The target is the N-terminal methionine N(alpha)-acetyltransferase NatE from Rotaria.

Target sequence: MNRFFSRRIKKAKKNSSSIQIYHHRLFPWEDLIDVLYPLFYADYQYEDLIALINAANHIFCAYDENEGCVGCALLKDSSIRGLYVSLFGVRQSSQHRGVGTQLLEKIIRWARRTYYRFISLHVHVLNHKAIGLYEKVGFRKEDYLTNFYYQSSKPKPDAFQMILYLR

Starting minibinder: MNRPLVYVILLDMKGEDKRELSAAFDEFVELYRKYRANGRRLSEEDKRRAREALETMRRILEGTPFAGIVRNEAKILE

Modelled complex:
Amino acid sequence: MNRFFSRRIKKAKKNSSSIQIYHHRLFPWEDLIDVLYPLFYADYQYEDLIALINAANHIFCAYDENEGCVGCALLKDSSIRGLYVSLFGVRQSSQHRGVGTQLLEKIIRWARRTYYRFISLHVHVLNHKAIGLYEKVGFRKEDYLTNFYYQSSKPKPDAFQMILYLR
Amino acid sequence: MNRPLVYVILLDMKGEDKRELSAAFDEFVELYRKYRANGRRLSEEDKRRAREALETMRRILEGTPFAGIVRNEAKILE
Repeated sequence: MNRFFSRRIKKAKKNSSSIQIYHHRLFPWEDLIDVLYPLFYADYQYEDLIALINAANHIFCAYDENEGCVGCALLKDSSIRGLYVSLFGVRQSSQHRGVGTQLLEKIIRWARRTYYRFISLHVHVLNHKAIGLYEKVGFRKEDYLTNFYYQSSKPKPDAFQMILYLR
Repeated sequence: MNRPLVYVILLDMKGEDKRELSAAFDEFVELYRKYRANGRRLSEEDKRRAREALETMRRILEGTPFAGIVRNEAKILE
């Protein structure tokens, strides 16, 4: 065990372990479910989550050296060279560490180097935290969809469609 | 079976199957809203409409990775 490295790294990291972001078509489904299920169980059946994982064309995962997978994004190709974020989540315990921003910036940088024209997503209109994050990295509200989350018991089951144009 | 999942499914579809799935899903959504508004109950006619919509979706999704999602929705009509 490299004890010298561990002490130097811990001191330099200001109370956080390192985050490494990976891009693959496939990840262990357990890693993805452990992040997504606690975040989405109220609105998605377990089988829905598995179906979305299996449907993804690209997956980005953020790994913490001590905690494993702490965040992920499921991406779906769409017509006219669009890229759709079907699910995006960061463990509640890791949401104060900039993991979400790092994931989105990695996705955006990668997408700019490829053939995609835009990235799009849907977000609950009352999810101000997520909306703020998406706006910070360049997404704009482009449409309002009434009752998009028709099964939700929340007071406004509406979504914004948000888009980031890559040109 | 939620709207975001159906959206992803429709992204891969074209032609008549896409239009038919979309229409069946819209019908189911309307009936689900009626169900919620009516104390989680449907008339026998609305149950028939919901069954037809679910059967249409099940037929179209048969043999795809999404075939199982419609089974979960059938519980709403019990």

Every structure and binding outcome here is computed, and none has been measured.

## Position 69

The mutant with lysine in place of the binder's Ile69 shows a predicted loss in affinity against the starting design, our first reference. The loop isoleucine only grazes the target's Asp48, whereas lysine forms a salt bridge with it. However, binder Leu5 loses Asp48, and binder Phe66 leaves target Ala51 and Ala55, which probably outweighs the new charge pair.

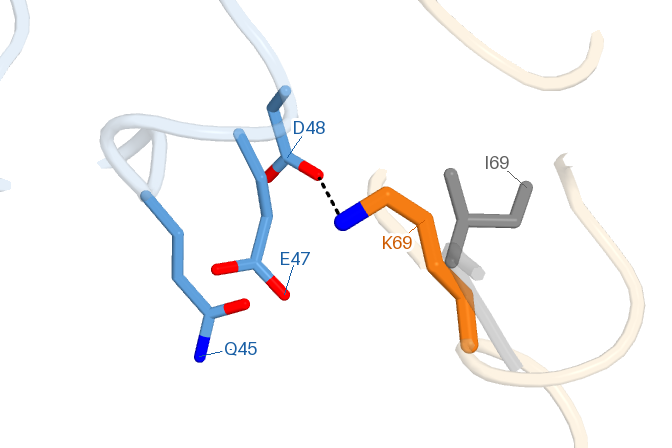
Lysine (orange) in place of Ile69 (gray), with target Gln45, Glu47 and Asp48 in blue. Here and below, any dashes link polar atoms that lie close in one sampled model; the discussion ignores those that don't recur across predictions.

## Position 33

Asparagine in place of Arg33, in the binder's second helix, is predicted to leave binding about unchanged. Packing against target Asn147 gives way to an amide hydrogen bond with it, and binder Arg36 gains a hydrogen bond to the target's Tyr150 backbone. The exchange seems even, and arginine stays.

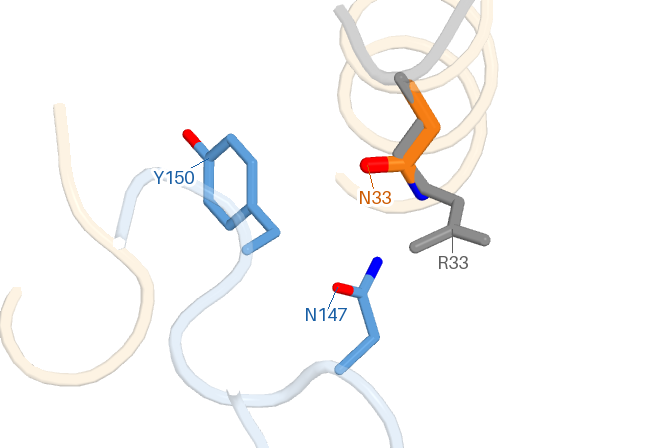
Asparagine in place of Arg33, with target Asn147 and Tyr150.

## Position 66

With tyrosine in place of Phe66, the binder likely ranks above the reference. This loop ring keeps target Ala55 but gives up Ala51, which binder Leu5 now touches. The hydroxyl has no evident partner, so a subtle repacking may be responsible. This mutant becomes the reference.

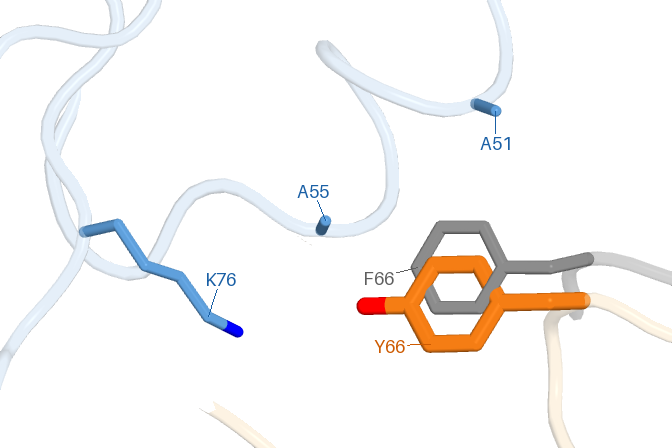
Tyrosine in place of Phe66, with target Ala51, Ala55 and Lys76.

## Positions 33 and 76

With methionine in place of Arg33 and threonine in place of Ile76, predicted binding is stronger. Methionine retains target Asn147 and adds Tyr150, whose ring should suit a flexible, nonpolar chain. Binder residue 76, in the fourth helix, has no lasting target contact either way, and binder Arg71 loses its salt bridge to target Glu47. Methionine is the more obvious contributor, though untested alone, and both mutations are kept.

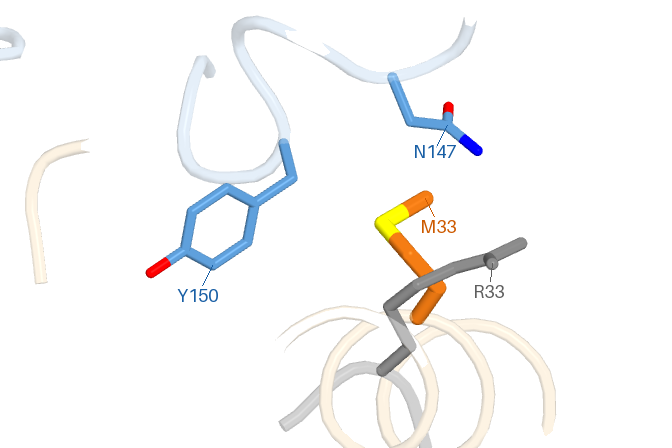
Methionine in place of Arg33, with target Asn147 and Tyr150.

## Position 11

Consider glutamate in place of Leu11, in the binder's first helix. Predicted affinity falls sharply. Leucine lies against target Lys76, Ser78 and Tyr84, while the mutant cannot be placed reliably on the target. Despite the nearby lysine, this patch seems to prefer hydrocarbon to a carboxylate that is costly to strip of water.

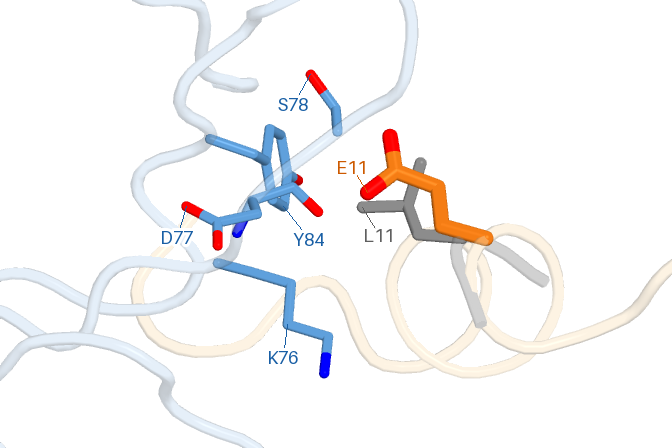
Glutamate in place of Leu11, overlaid on the earlier design's pose, with target Lys76, Ser78 and Tyr84.

## Positions 3, 8 and 33

For tyrosine in place of both Arg3 and Val8, with isoleucine in place of Met33, the prediction is a large loss of affinity. In the reference, Arg3 meets target Phe148 and Tyr150, Val8 nestles among Leu52, Lys76 and Tyr84, and Met33 touches Asn147 and Tyr150. No convincing complex emerges for the mutant. A ring could overcrowd the valine's site, but the mutations cannot be judged separately.

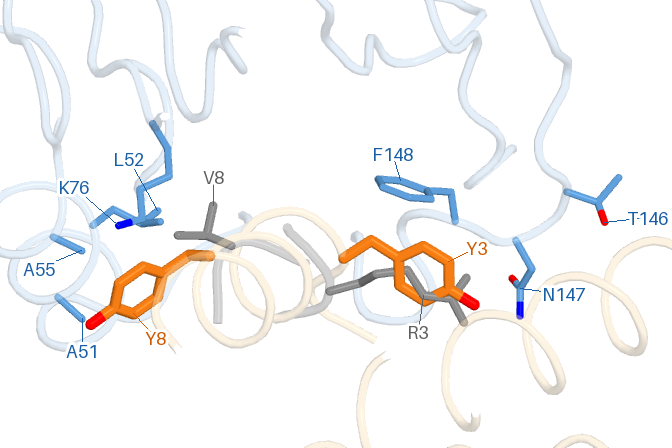
Tyrosines in place of Val8 and Arg3, with target Leu52, Lys76, Asn147 and Phe148.

## Positions 4, 60 and 69

Glutamate in place of Pro4, with valine in place of both Ile60 and Ile69, gives a predicted gain in affinity. Proline, early in the first helix, rests against target Tyr44, Phe148 and Tyr149. Glutamate still leans on Tyr44 and Phe148, and hydrogen-bonds to both tyrosines, which proline's ring cannot do.

The backbone of binder Asn2 now bonds to target Asp48, while its link to Asp43 goes, as does binder Arg3's contact with Tyr150. Neither valine has a steady target contact, so glutamate is the plausible, unproven cause. All three carry forward.

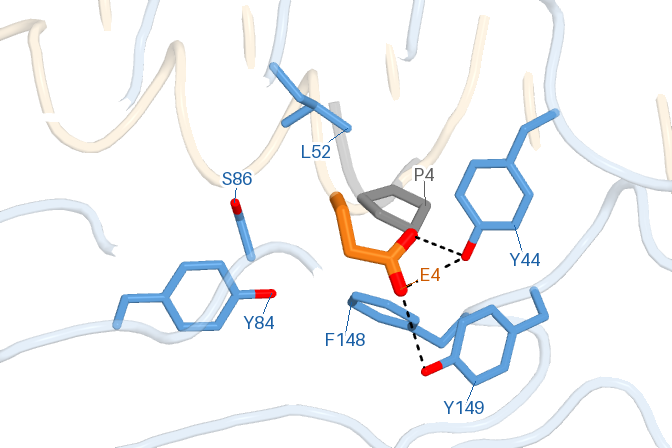
Glutamate in place of Pro4, with target Tyr44, Phe148 and Tyr149.

## Positions 4 and 33

Phenylalanine in place of Glu4, together with threonine in place of Met33, is predicted to weaken binding greatly. The ring preserves packing with target Tyr44 and Phe148 but cannot replace glutamate's hydrogen bonds. Threonine bonds to target Asn147 yet loses Tyr150, and the binder's Asn2 backbone releases Asp48. Either mutation could be responsible.

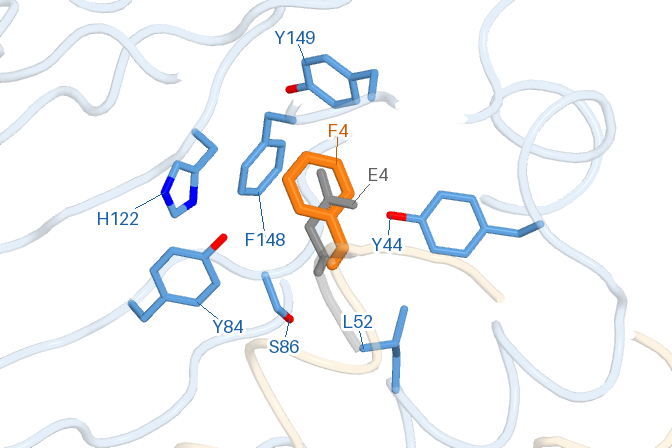
Phenylalanine in place of Glu4, with target Tyr44, Phe148 and Tyr149.

## Position 33 again

With phenylalanine in place of Met33, the binder likely ranks below the reference. Both side chains touch target Asn147 and Tyr150, but binder Arg36 loses its hydrogen bond to the target's Ser152 backbone. Perhaps the rigid ring accommodates this loop less well than methionine does.

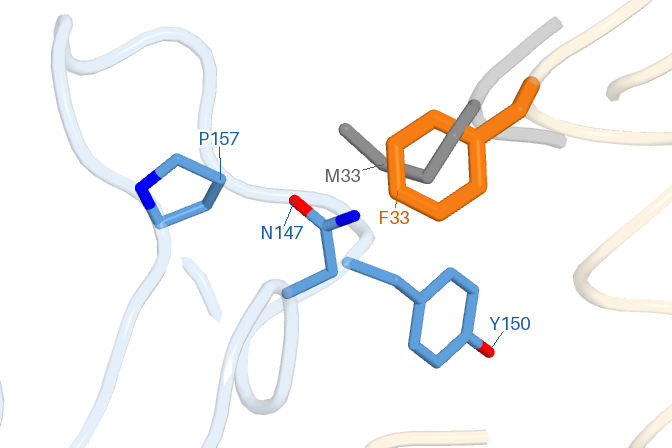
Phenylalanine in place of Met33, with target Asn147, Tyr150 and Pro157.

## Positions 4 and 11

Predicted binding is far weaker with methionine in place of Glu4 and glutamate in place of Leu11. Methionine adds packing with target Tyr84 and Ser86 but forfeits the tyrosine hydrogen bonds, and binder Asn2 again releases Asp48. Glu11 retains only target Ser78, losing Lys76 and Tyr84. Since Glu11 was damaging alone, methionine's share is unclear.

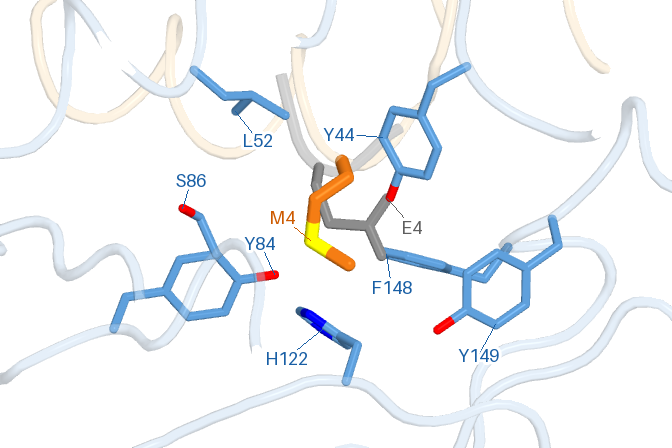
Methionine in place of Glu4, with target Tyr44, Tyr84, Ser86 and Phe148.

## Position 5

Take valine in place of Leu5, in the first helix. Modelled affinity drops. The shorter chain keeps target Asp48 and Leu52 but trades Ala51 for Tyr44. Binder Asn2 switches from target Asp48 to Asp43, and Arg3 gains contacts with Phe148 and Tyr150, but Glu4 loses Tyr149 and Leu11 loses Tyr84. Leucine's reach may help seat the whole helix.

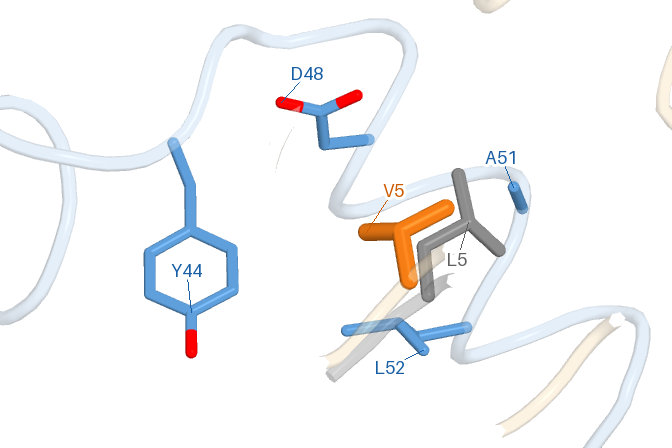
Valine in place of Leu5, with target Tyr44, Asp48, Ala51 and Leu52.

## Positions 2 and 7

For alanine in place of Asn2 and glutamate in place of Tyr7, the prediction is a gain of affinity. Just ahead of the first helix, alanine keeps target Tyr44 and the backbone bond to Asp48, and now packs against Asp48 too. Glu7 retains target Tyr84 and His122 and adds Phe148.

Binder Arg3 gains a hydrogen bond to the Phe148 backbone, while Glu4 exchanges its Tyr149 bond for packing on target Leu52. Smaller side chains may let the helix settle closer, though neither mutation is isolated. Both enter the reference.

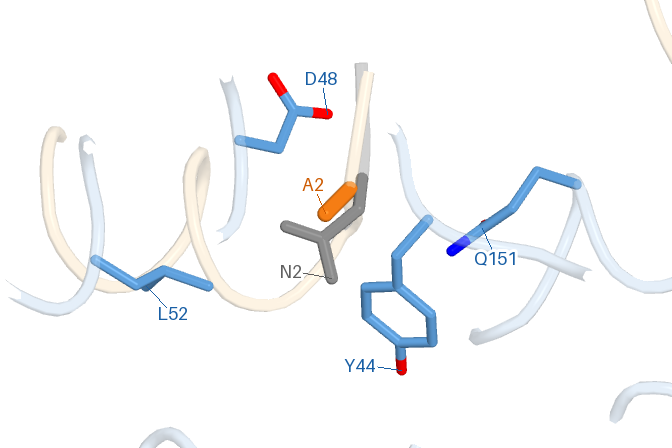
Alanine in place of Asn2, with target Tyr44 and Asp48.

## Positions 3, 11 and 28

Alanine in place of Arg3, methionine in place of Leu11 and leucine in place of Phe28 bring a predicted loss in affinity. Alanine touches target Phe148 without the backbone hydrogen bond, while methionine keeps Leu11's partners. In the second helix, residue 28 and Phe25 both lose target Tyr150, although Tyr32 gains Gln151. The lost bond and thinner aromatic packing are both plausible causes.

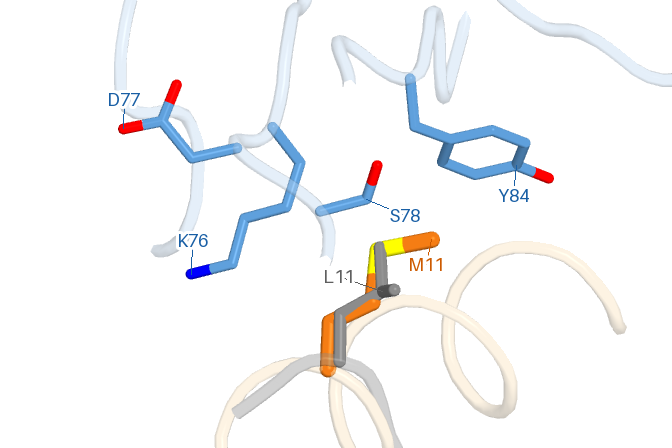
Methionine in place of Leu11, with target Lys76, Ser78 and Tyr84.

## Positions 4 and 5

Alanine in place of Glu4, with methionine in place of Leu5, is predicted to weaken binding severely. Alanine still touches target Tyr44 and Leu52 but loses Ser86 and the Tyr44 hydrogen bond. Methionine keeps target Ala51 and Leu52 but misses Asp48, and binder Arg3 loses its Phe148 bond. Together they seem to loosen the start of the helix.

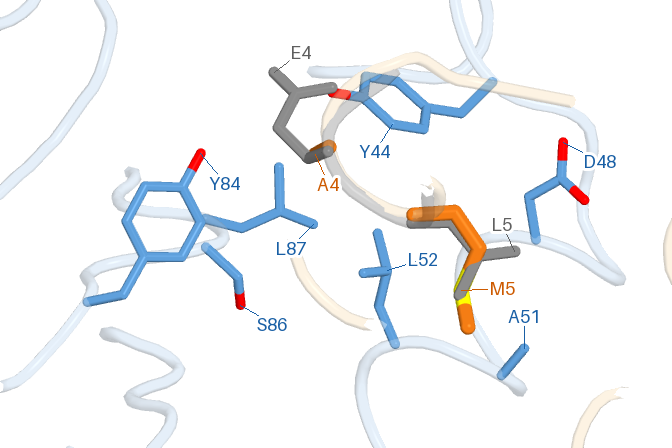
Alanine in place of Glu4 and methionine in place of Leu5, with target Tyr44, Asp48, Leu52 and Ser86.

## Positions 3 and 33

With leucine in place of Arg3 and glutamine in place of Met33, the binder likely ranks far below the reference. Leucine packs against target Phe148 without bonding to its backbone. Glutamine hydrogen-bonds to target Asn147 but gives up Tyr150, and binder Glu4 slips off Leu52. The blame cannot be divided.

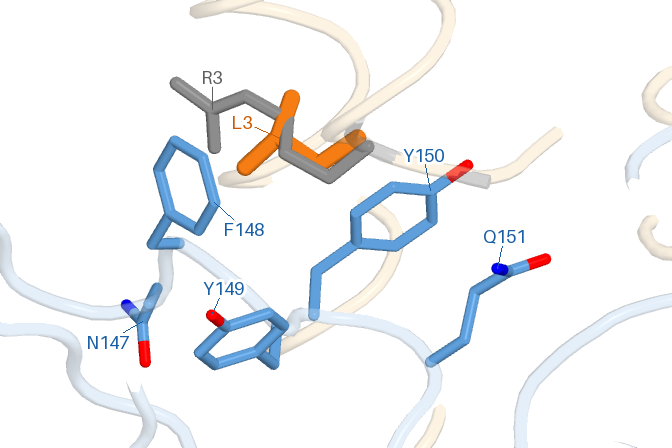
Leucine in place of Arg3, with target Asn147, Phe148 and Tyr150.

## What the target wants

The best design carries Ala2, Glu4, Glu7, Met33, Val60, Tyr66, Val69 and Thr76, and is predicted to bind far better than the start, with a confidently modelled interface.

Final sequence: MARELVEVILLDMKGEDKRELSAAFDEFVELYMKYRANGRRLSEEDKRRAREALETMRRVLEGTPYAGVVRNEAKTLE

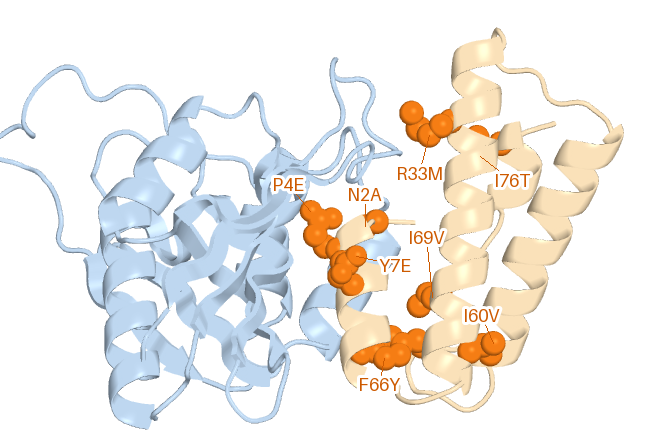
The final complex, with the target pale blue, the binder pale orange and the changed side chains as orange spheres.

The predictions favor a first helix with leucines at 5 and 11 and a compact Val8, covering target Leu52, Lys76 and Tyr84, while Asp12 pairs with Lys76. They also favor a small residue at 2, arginine at 3 against target Phe148, and glutamates at 4 and 7 near Tyr44 and His122, although these preferences rest on combined mutations.

In the second helix, they favor surrounding target Tyr150 with Phe25, Phe28, Val29, Tyr32 and a flexible Met33, with Arg36 bonding to that loop's backbone. At binder position 66, tyrosine beside target Ala55 edges out phenylalanine.

They argue against glutamate at 11, shortening Leu5, a rigid phenylalanine at 33, and a Lys69 salt bridge gained at the expense of packing.